Researcher: The target is a NIPSNAP domain-containing protein from Chloroflexi bacterium RBG_13_60_13.

Target sequence: MALFITNTVRIKSGHAQEYLAWVPKIIPIYEKYGVKFHGAFQAAAGEGGTAVYLVSMRDFAAYEDAIQKMQADTAFQAAQKEGGNHIDGNVIQLLVPLPGSAMQ

Starting nanobody, numbered sequentially: QVQLVESGGGLVQVGGSLRLSCVVSGSFFGFLKMGWYRQAPGKRREMVADIFFDDSIKYAGSVKGRFTISRDNAKKTSYLQMNNVKPEDTGVYYCRLLAFLIYWGQGTQVTVSS

Folding the sequences together gives this model.
Amino acid sequence: MALFITNTVRIKSGHAQEYLAWVPKIIPIYEKYGVKFHGAFQAAAGEGGTAVYLVSMRDFAAYEDAIQKMQADTAFQAAQKEGGNHIDGNVIQLLVPLPGSAMQ
Amino acid sequence: QVQLVESGGGLVQVGGSLRLSCVVSGSFFGFLKMGWYRQAPGKRREMVADIFFDDSIKYAGSVKGRFTISRDNAKKTSYLQMNNVKPEDTGVYYCRLLAFLIYWGQGTQVTVSS
């Protein structure tokens, strides 16, 4: 069963350029650990100053393996800390597909 | 912050029974799986039992039929019932939680004696 993950990020006011410059640094590291990116979106209306990511892992075991490896990866930890300087916070949800979802 | 505290370890005779408990505290809204791992002296930490968010269960082959994992969501507690224990069950038992991150308890010693 695939694991889907949403991450809604609140970008610090005035940090949009720094945040966007940081994103290319972290994406390849996530992909190295098996994260599949389905989309990255900027809020056009609603809660402003946010970005929403939809990604997936092949299964729970792949997610577990990725977390263990990323927690031990000092380059990842440094990149994540750098990105944290540009956000006010984020909300992560771990999701499984409902019956009939086009994404399974 | 999430904390896991194990209890119920101790000395148990071969063929006996012991029940381990793991209480999860702090800000916590759900998990992908909870489990019990163990480490014998000089050995690597190994999976014993996992219970998933949908209540499906996996056991290590060496404990199937002897150990039972369960949970009580109201108490935020996982249990490992150890029956018919063997000398090879001796070790430090760790509670493990897979949620957004991986969290570990500090461990509880189980010693099986004749």
């Amino acid at each position: 069963m695939a694991l889907f993950i949403t991450n809604t990020v609140r970008i610090k006011s005035g940090h949009a350029q720094e945040y966007l410059a940081w994103v290319p640094k972290i994406i390849p590291i996530y992909e190295k650990y098996g994260v599949k990116f389905h989309g990255a979106f900027q809020a056009a209306a609603g809660e402003g100053g946010t970005a929403v990511y939809l990604v997936s892992m092949r299964d729970f075991a792949a997610y577990e393996d990725a977390i263990q490896k990323m927690q031990a990866d000092t380059a990842f930890q440094a990149a994540q800390k750098e990105g944290g300087n540009h956000i006010d916070g984020n909300v992560i949800q771990l999701l499984v597909p409902l019956p009939g979802s086009a994404m399974q | 912050q999430v904390q896991l505290v194990e209890s119920g370890g101790g000395l148990v005779q071969v063929g006996g029974s012991l029940r381990l408990s793991c209480v999860v505290s702090g800000s916590f809204f759900g998990f992908l799986k909870m489990g019990w791992y163990r480490q014998a002296p000089g050995k690597r930490r190994e999976m014993v039992a996992d219970i998933f968010f949908d209540d499906s269960i996996k056991y290590a082959g060496s404990v199937k039929g002897r150990f039972t994992i369960s949970r009580d969501n109201a108490k935020k507690t996982s249990y490992l019932q150890m029956n018919n224990v063997k000398p090879e069950d001796t070790g430090v038992y760790y509670c493990r939680l897979l949620a957004f991150l991986i969290y570990w308890g500090q461990g509880t010693q189980v010693t099986v004696s004749s």

Modeller: All structures and outcomes here are computed, not measured, with each change judged by how a prediction rates the interface.

Researcher: What happens with F52W, S56R and L101A in the binder?

Modeller: In CDR2, Phe52 rests against target Phe60 and Ser56 has no steady contact, while Leu101 in CDR3 grazes target Ile67 and Gln71. The predicted effect is positive, making this the parent, the design that later steps build on. Trp52 keeps the Phe60 contact, Arg56 brushes that ring, and Ala101 grazes the same pair as before. Binder Ile102 gains a backbone hydrogen bond to target Gln71, although binder Phe100 loses one to target Tyr63 and binder Leu32 leaves target Leu94. Tryptophan's broader ring may cover Phe60 better, but no replacement is isolated.

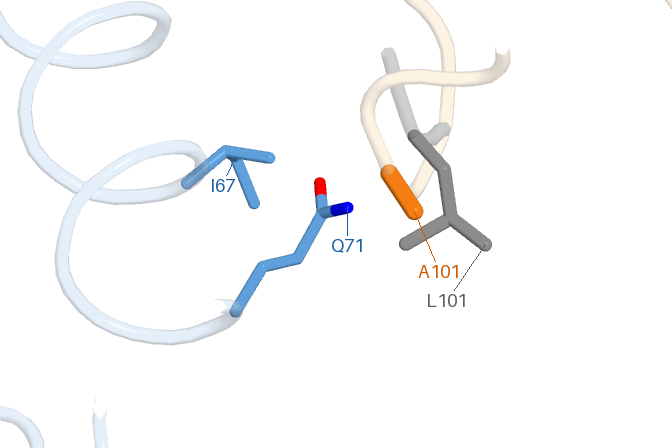
L101A beside target Ile67 and Gln71, with the old side chain gray, the new one orange and target residues blue. In every panel, a dashed line is a polar contact in that particular model; the description keeps to bonds found in a majority of the models.

Researcher: And L32T with L98E?

Modeller: Leu32 in CDR1 packs against target Leu3, Phe60 and Tyr63, and Leu98 in CDR3 against target Tyr63 and Glu64. The predicted effect is strongly negative, with no reliable pose. Both replacements probably weaken hydrophobic packing, and Glu98 could repel Glu64.

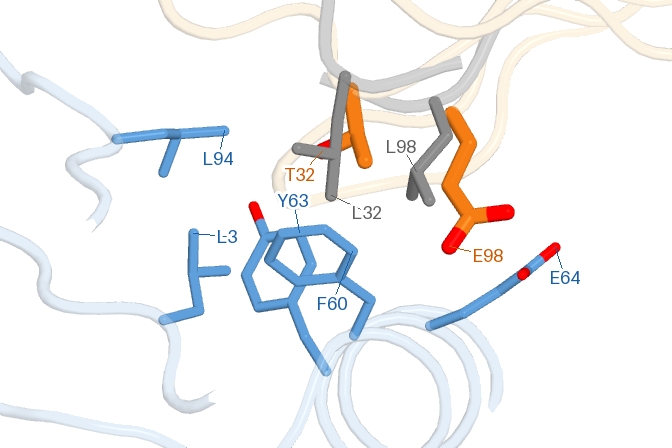
L32T and L98E overlaid on the parent's pose, near target Leu3, Phe60, Tyr63 and Glu64.

Researcher: What about A101G and I102E?

Modeller: Ala101 touches the target only lightly, whereas Ile102 lies against target Ile67 and Gln68 and bonds to Gln71. Together they have a large negative predicted effect, leaving the placement uncertain. A carboxylate likely suits Ile67 poorly, and glycine may loosen the loop.

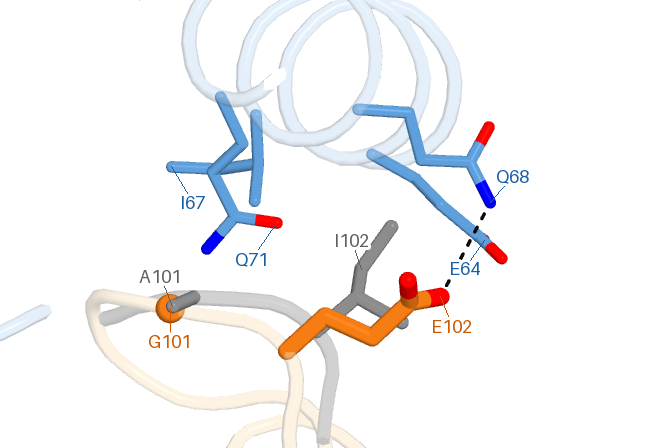
I102E and A101G with target Glu64, Ile67, Gln68 and Gln71.

Researcher: Next, F53W, R56Q and R96N?

Modeller: Phe53 in CDR2 packs against target Phe60, Arg56 brushes it, and Arg96 in CDR3 forms a salt bridge with target Glu64. Here the predicted effect is negative. Trp53 reaches target Val96 as well as Phe60, and binder Leu32 regains target Leu94, but neither Gln56 nor Asn96 holds a contact. Losing the salt bridge plausibly outweighs the added packing.

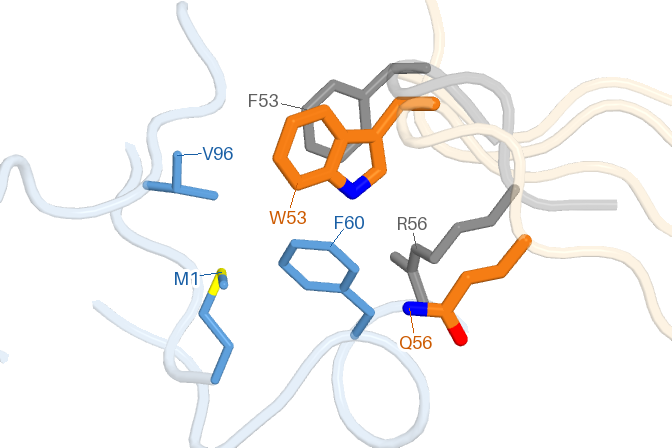
F53W and R56Q with target Met1, Phe60 and Val96.

Researcher: How do L98R and A101I fare?

Modeller: Leu98 sits on target Tyr63 and Glu64, with Ala101 at the edge of target Ile67 and Gln71. The predicted effect is sharply negative, and no dependable pose emerges. Arginine could in principle pair with Glu64, but may fit badly in leucine's space; Ile101 could also crowd the helix.

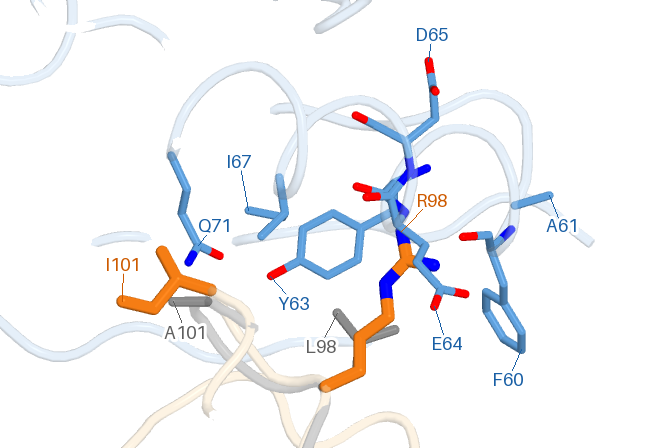
L98R and A101I overlaid on the parent's pose, near target Tyr63, Glu64, Ile67 and Gln71.

Researcher: Suppose the step is L32F with I102S?

Modeller: Leu32 meets target Leu3, Phe60 and Tyr63, and Ile102 covers target Ile67 and Gln68. This pair's predicted effect is strongly negative, without a trustworthy pose. Phenylalanine may be too bulky for its niche, or serine too small and polar to cover Ile67.

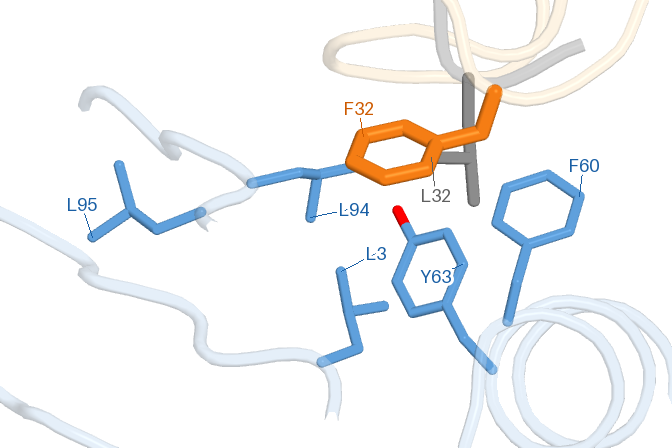
L32F among target Leu3, Phe60, Tyr63 and Leu94.

Researcher: And L32T, R56Q and I102V together?

Modeller: Leu32 and Ile102 supply those same two packing contacts, while Arg56 skims target Phe60. Again the predicted effect is heavily negative and the pose unresolved. Valine is a conservative replacement, but shortening two hydrophobic anchors at once may cost too much.

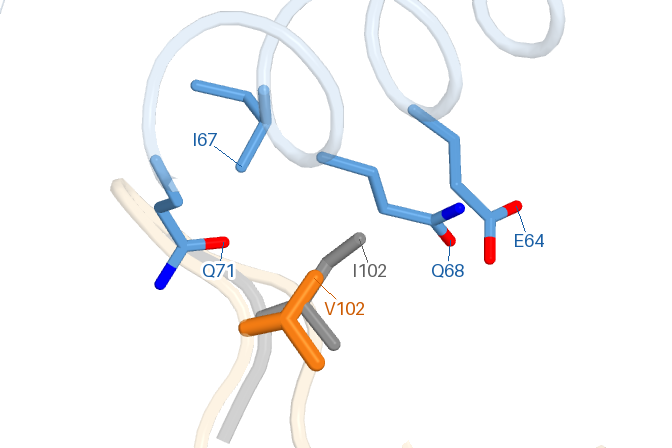
I102V with target Glu64, Ile67, Gln68 and Gln71.

Researcher: What do F53Y and A99L do?

Modeller: Phe53 lies against target Phe60, and the backbone of Ala99 in CDR3 hydrogen-bonds to target Tyr63. The predicted effect is positive, and both enter the parent. Tyr53 contacts target Phe60 and Val96, Leu99 preserves the backbone bond, and binder Phe100 loses target Leu94. The longer aromatic side chain may help, though its share cannot be separated from Leu99's.

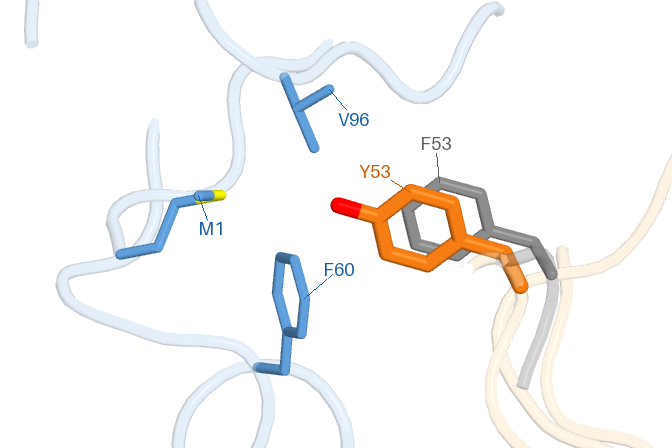
F53Y with target Met1, Phe60 and Val96.

Researcher: Then L98F and L99P?

Modeller: Both leucines engage target Tyr63, Leu98 by packing and Leu99 through its backbone; Leu98 also touches target Glu64. A large negative predicted effect follows, with no credible pose. Proline lacks an amide hydrogen and restricts the backbone, which may disrupt that bond, while Phe98 may be oversized.

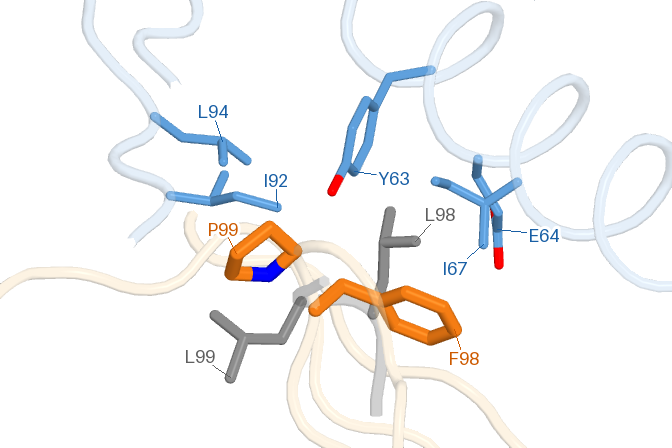
L99P and L98F with target Tyr63, Glu64, Ile67 and Leu94.

Researcher: What about K33N and R96A?

Modeller: Lys33 in CDR1 and Arg96 each form a salt bridge to target Glu64. The predicted effect is strongly negative, and the binder cannot be placed reliably. Neither replacement is charged, so Glu64 presumably loses both partners.

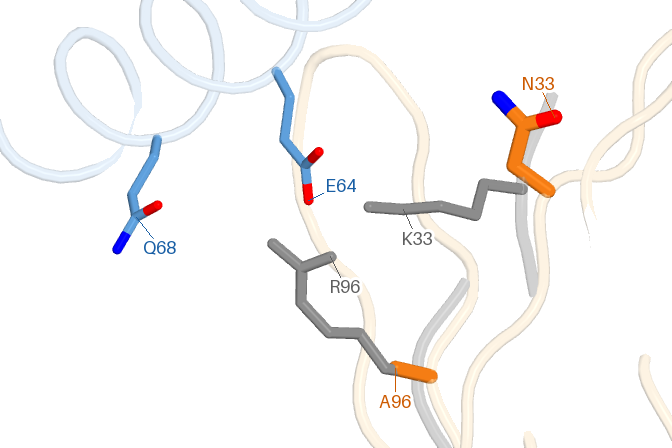
K33N and R96A overlaid on the parent's pose, near target Glu64 and Gln68.

Researcher: And Y53L with L98A?

Modeller: Tyr53 spans target Phe60 and Val96, and Leu98 spans target Tyr63 and Glu64. Their predicted effect is very negative. Leu53 retains only Phe60, and Ala98 only Glu64. Binder Leu32 leaves target Leu3 and, with binder Lys33, packs against Glu64, while binder Arg96 gains a hydrogen bond to target Gln68. These additions apparently cannot make up for the lost hydrophobic coverage.

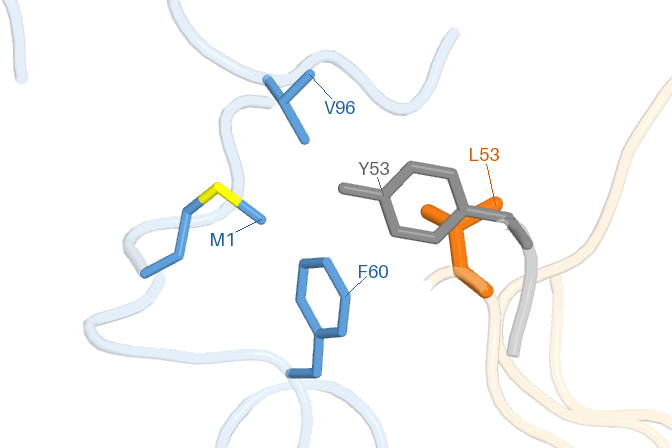
Y53L with target Met1, Phe60 and Val96.

Researcher: How about Y53S, L98P and I102V?

Modeller: Tyr53 covers target Phe60 and Val96, Leu98 target Tyr63 and Glu64, and Ile102 target Ile67 and Gln68. The predicted effect is severely negative, yielding no reliable pose. All three side chains shrink, probably thinning the interface, and proline may distort CDR3.

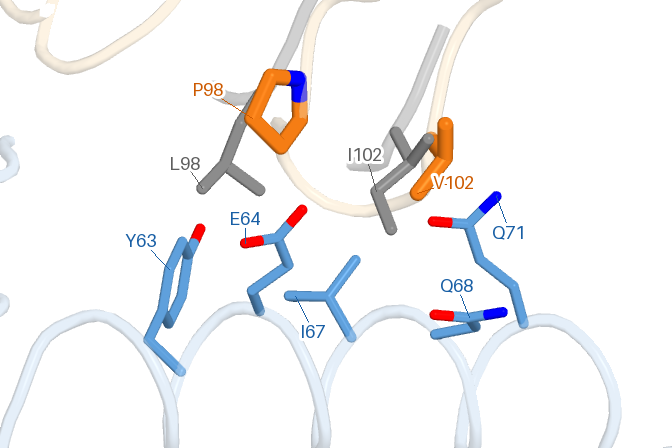
I102V and L98P overlaid on the parent's pose, near target Tyr63, Glu64, Ile67 and Gln68.

Researcher: What comes of L32P and L99T?

Modeller: In this parent Leu32 touches target Leu3, Phe60, Tyr63 and Leu94, and Leu99 bonds to Tyr63. The step has a negative predicted effect. Pro32 keeps only Phe60 and Leu94, Thr99 maintains the backbone bond, and binder Phe100 regains Leu94. Proline's shorter reach is a plausible cause.

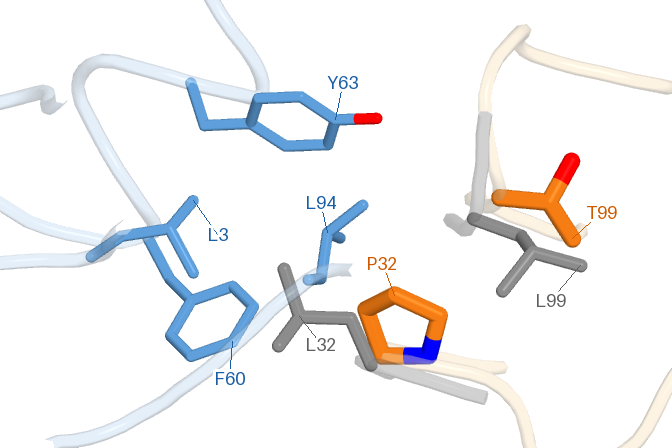
L32P and L99T with target Leu3, Phe60, Tyr63 and Leu94.

Researcher: And F28D with F29N?

Modeller: Neither of these CDR1 phenylalanines contacts the target steadily. The predicted effect is positive, so the parent takes both. Asp28 and Asn29 make no steady contact either. Binder Phe100 regains target Leu94, while binder Leu32 loses target Leu3 and binder Tyr53 loses target Val96. The contacts do not explain the gain; polar residues may simply suit this part of the loop.

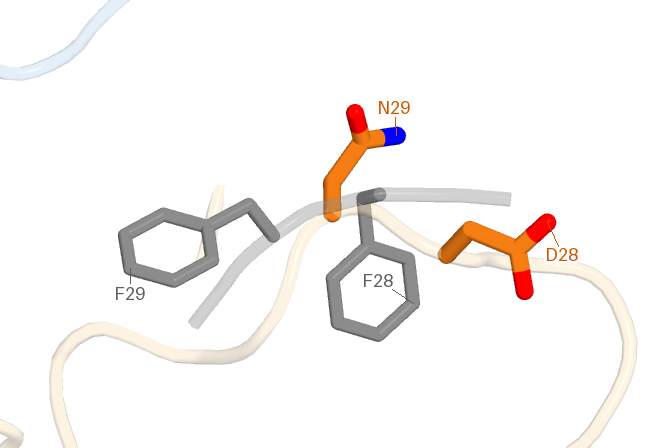
F28D and F29N, with no target residue close enough to draw.

Researcher: What about I57T and K58N?

Modeller: Ile57 and Lys58 in CDR2 have no lasting target contact. The predicted effect is essentially neutral, and the parent stays. Thr57 and Asn58 also lack contacts, which probably explains the indifference.

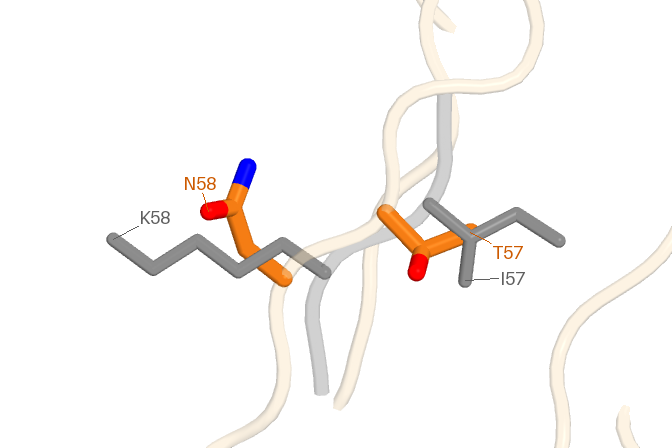
I57T and K58N, with no target residue near enough to show.

Researcher: Next, K33L and W52F?

Modeller: Lys33 pairs with target Glu64, and Trp52 leans on target Phe60. For these the predicted effect is strongly negative. Leu33 has no steady contact, Phe52 still meets Phe60, and binder Leu32 regains target Leu3. The missing salt bridge is the likelier cause, since the starting design holds its pose with Phe52, though the smaller ring may contribute.

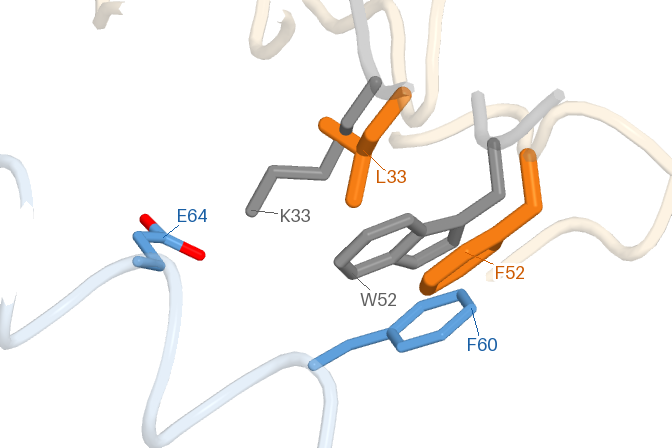
W52F and K33L with target Phe60 and Glu64.

Researcher: And R56G, L99P and I102P?

Modeller: Arg56 skims target Phe60, while Leu99 and Ile102 make backbone hydrogen bonds to target Tyr63 and Gln71, respectively. The predicted effect is large and negative, with no settled pose. Two prolines probably disturb the CDR3 shape supporting those bonds.

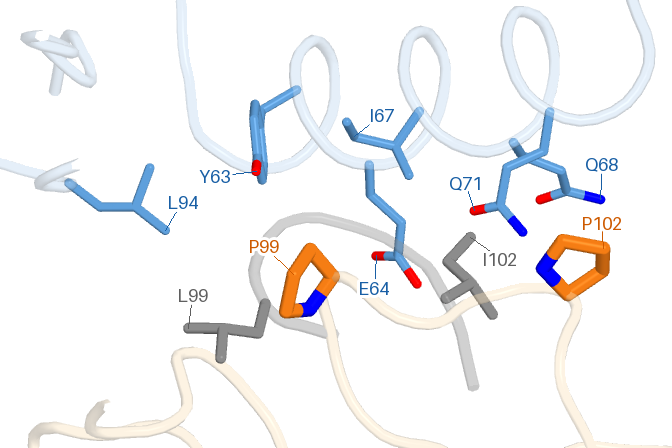
I102P and L99P overlaid on the parent's pose, near target Tyr63, Ile67, Gln68 and Gln71.

Researcher: What happens with W52F, A101G and I102L?

Modeller: Trp52 contacts target Phe60, Ala101 grazes target Ile67 and Gln71, and Ile102 packs against target Ile67 and Gln68 while bonding to Gln71. The predicted effect comes out negative. All those contacts survive, Leu102 and binder Arg96 add packing on target Glu64, and binder Leu32 regains target Leu3. The contacts leave the decline unexplained, though a smaller ring or looser loop could contribute.

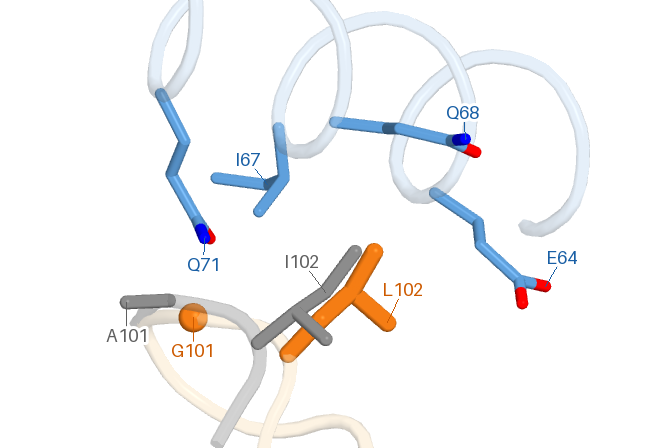
I102L and A101G with target Glu64, Ile67, Gln68 and Gln71.

Researcher: Which design is best overall?

Modeller: The parent carrying F28D, F29N, F52W, F53Y, S56R, A99L and L101A. Its interface is confidently modelled and predicted to be far better than the starting one.

Final sequence: QVQLVESGGGLVQVGGSLRLSCVVSGSDNGFLKMGWYRQAPGKRREMVADIWYDDRIKYAGSVKGRFTISRDNAKKTSYLQMNNVKPEDTGVYYCRLLLFAIYWGQGTQVTVSS

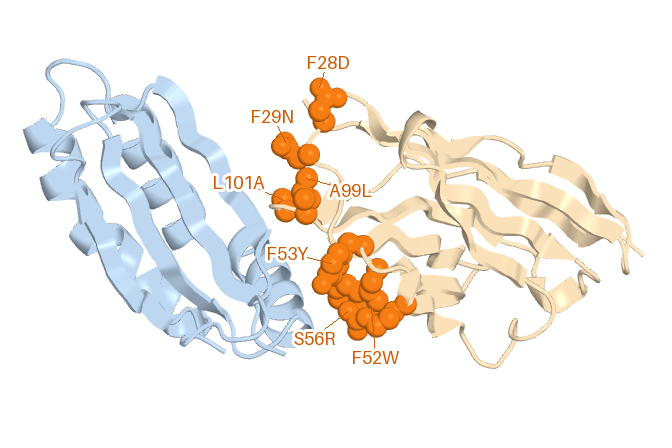
The final complex, target pale blue and binder pale orange, with side chains that differ from the start as orange spheres.

Researcher: So what does this target want from a binder?

Modeller: The predictions favor hydrophobic coverage of the target helix from Phe60 to Gln71 and the nearby strand, with positive charge at Glu64. Binder Lys33 and Arg96 supply that charge. Binder aromatics Trp52 and Tyr53 cover target Phe60, and binder Phe100 covers target Ile92 and Leu94. Medium-sized aliphatic side chains are favored at three binder positions: Leu32 against target Tyr63 and Leu94, Leu98 against Tyr63 and Glu64, and Ile102 against Ile67 and Gln68. The backbone at binder positions 99 and 102 bonds to target Tyr63 and Gln71, while positions 28, 29, 57 and 58 accept neutral polar or, at 28, acidic residues.

The predictions disfavor removing either salt bridge, putting proline in CDR3, and shrinking, enlarging or charging the aliphatic anchors. Because the replacements come in groups, these preferences are inferred from patterns across steps.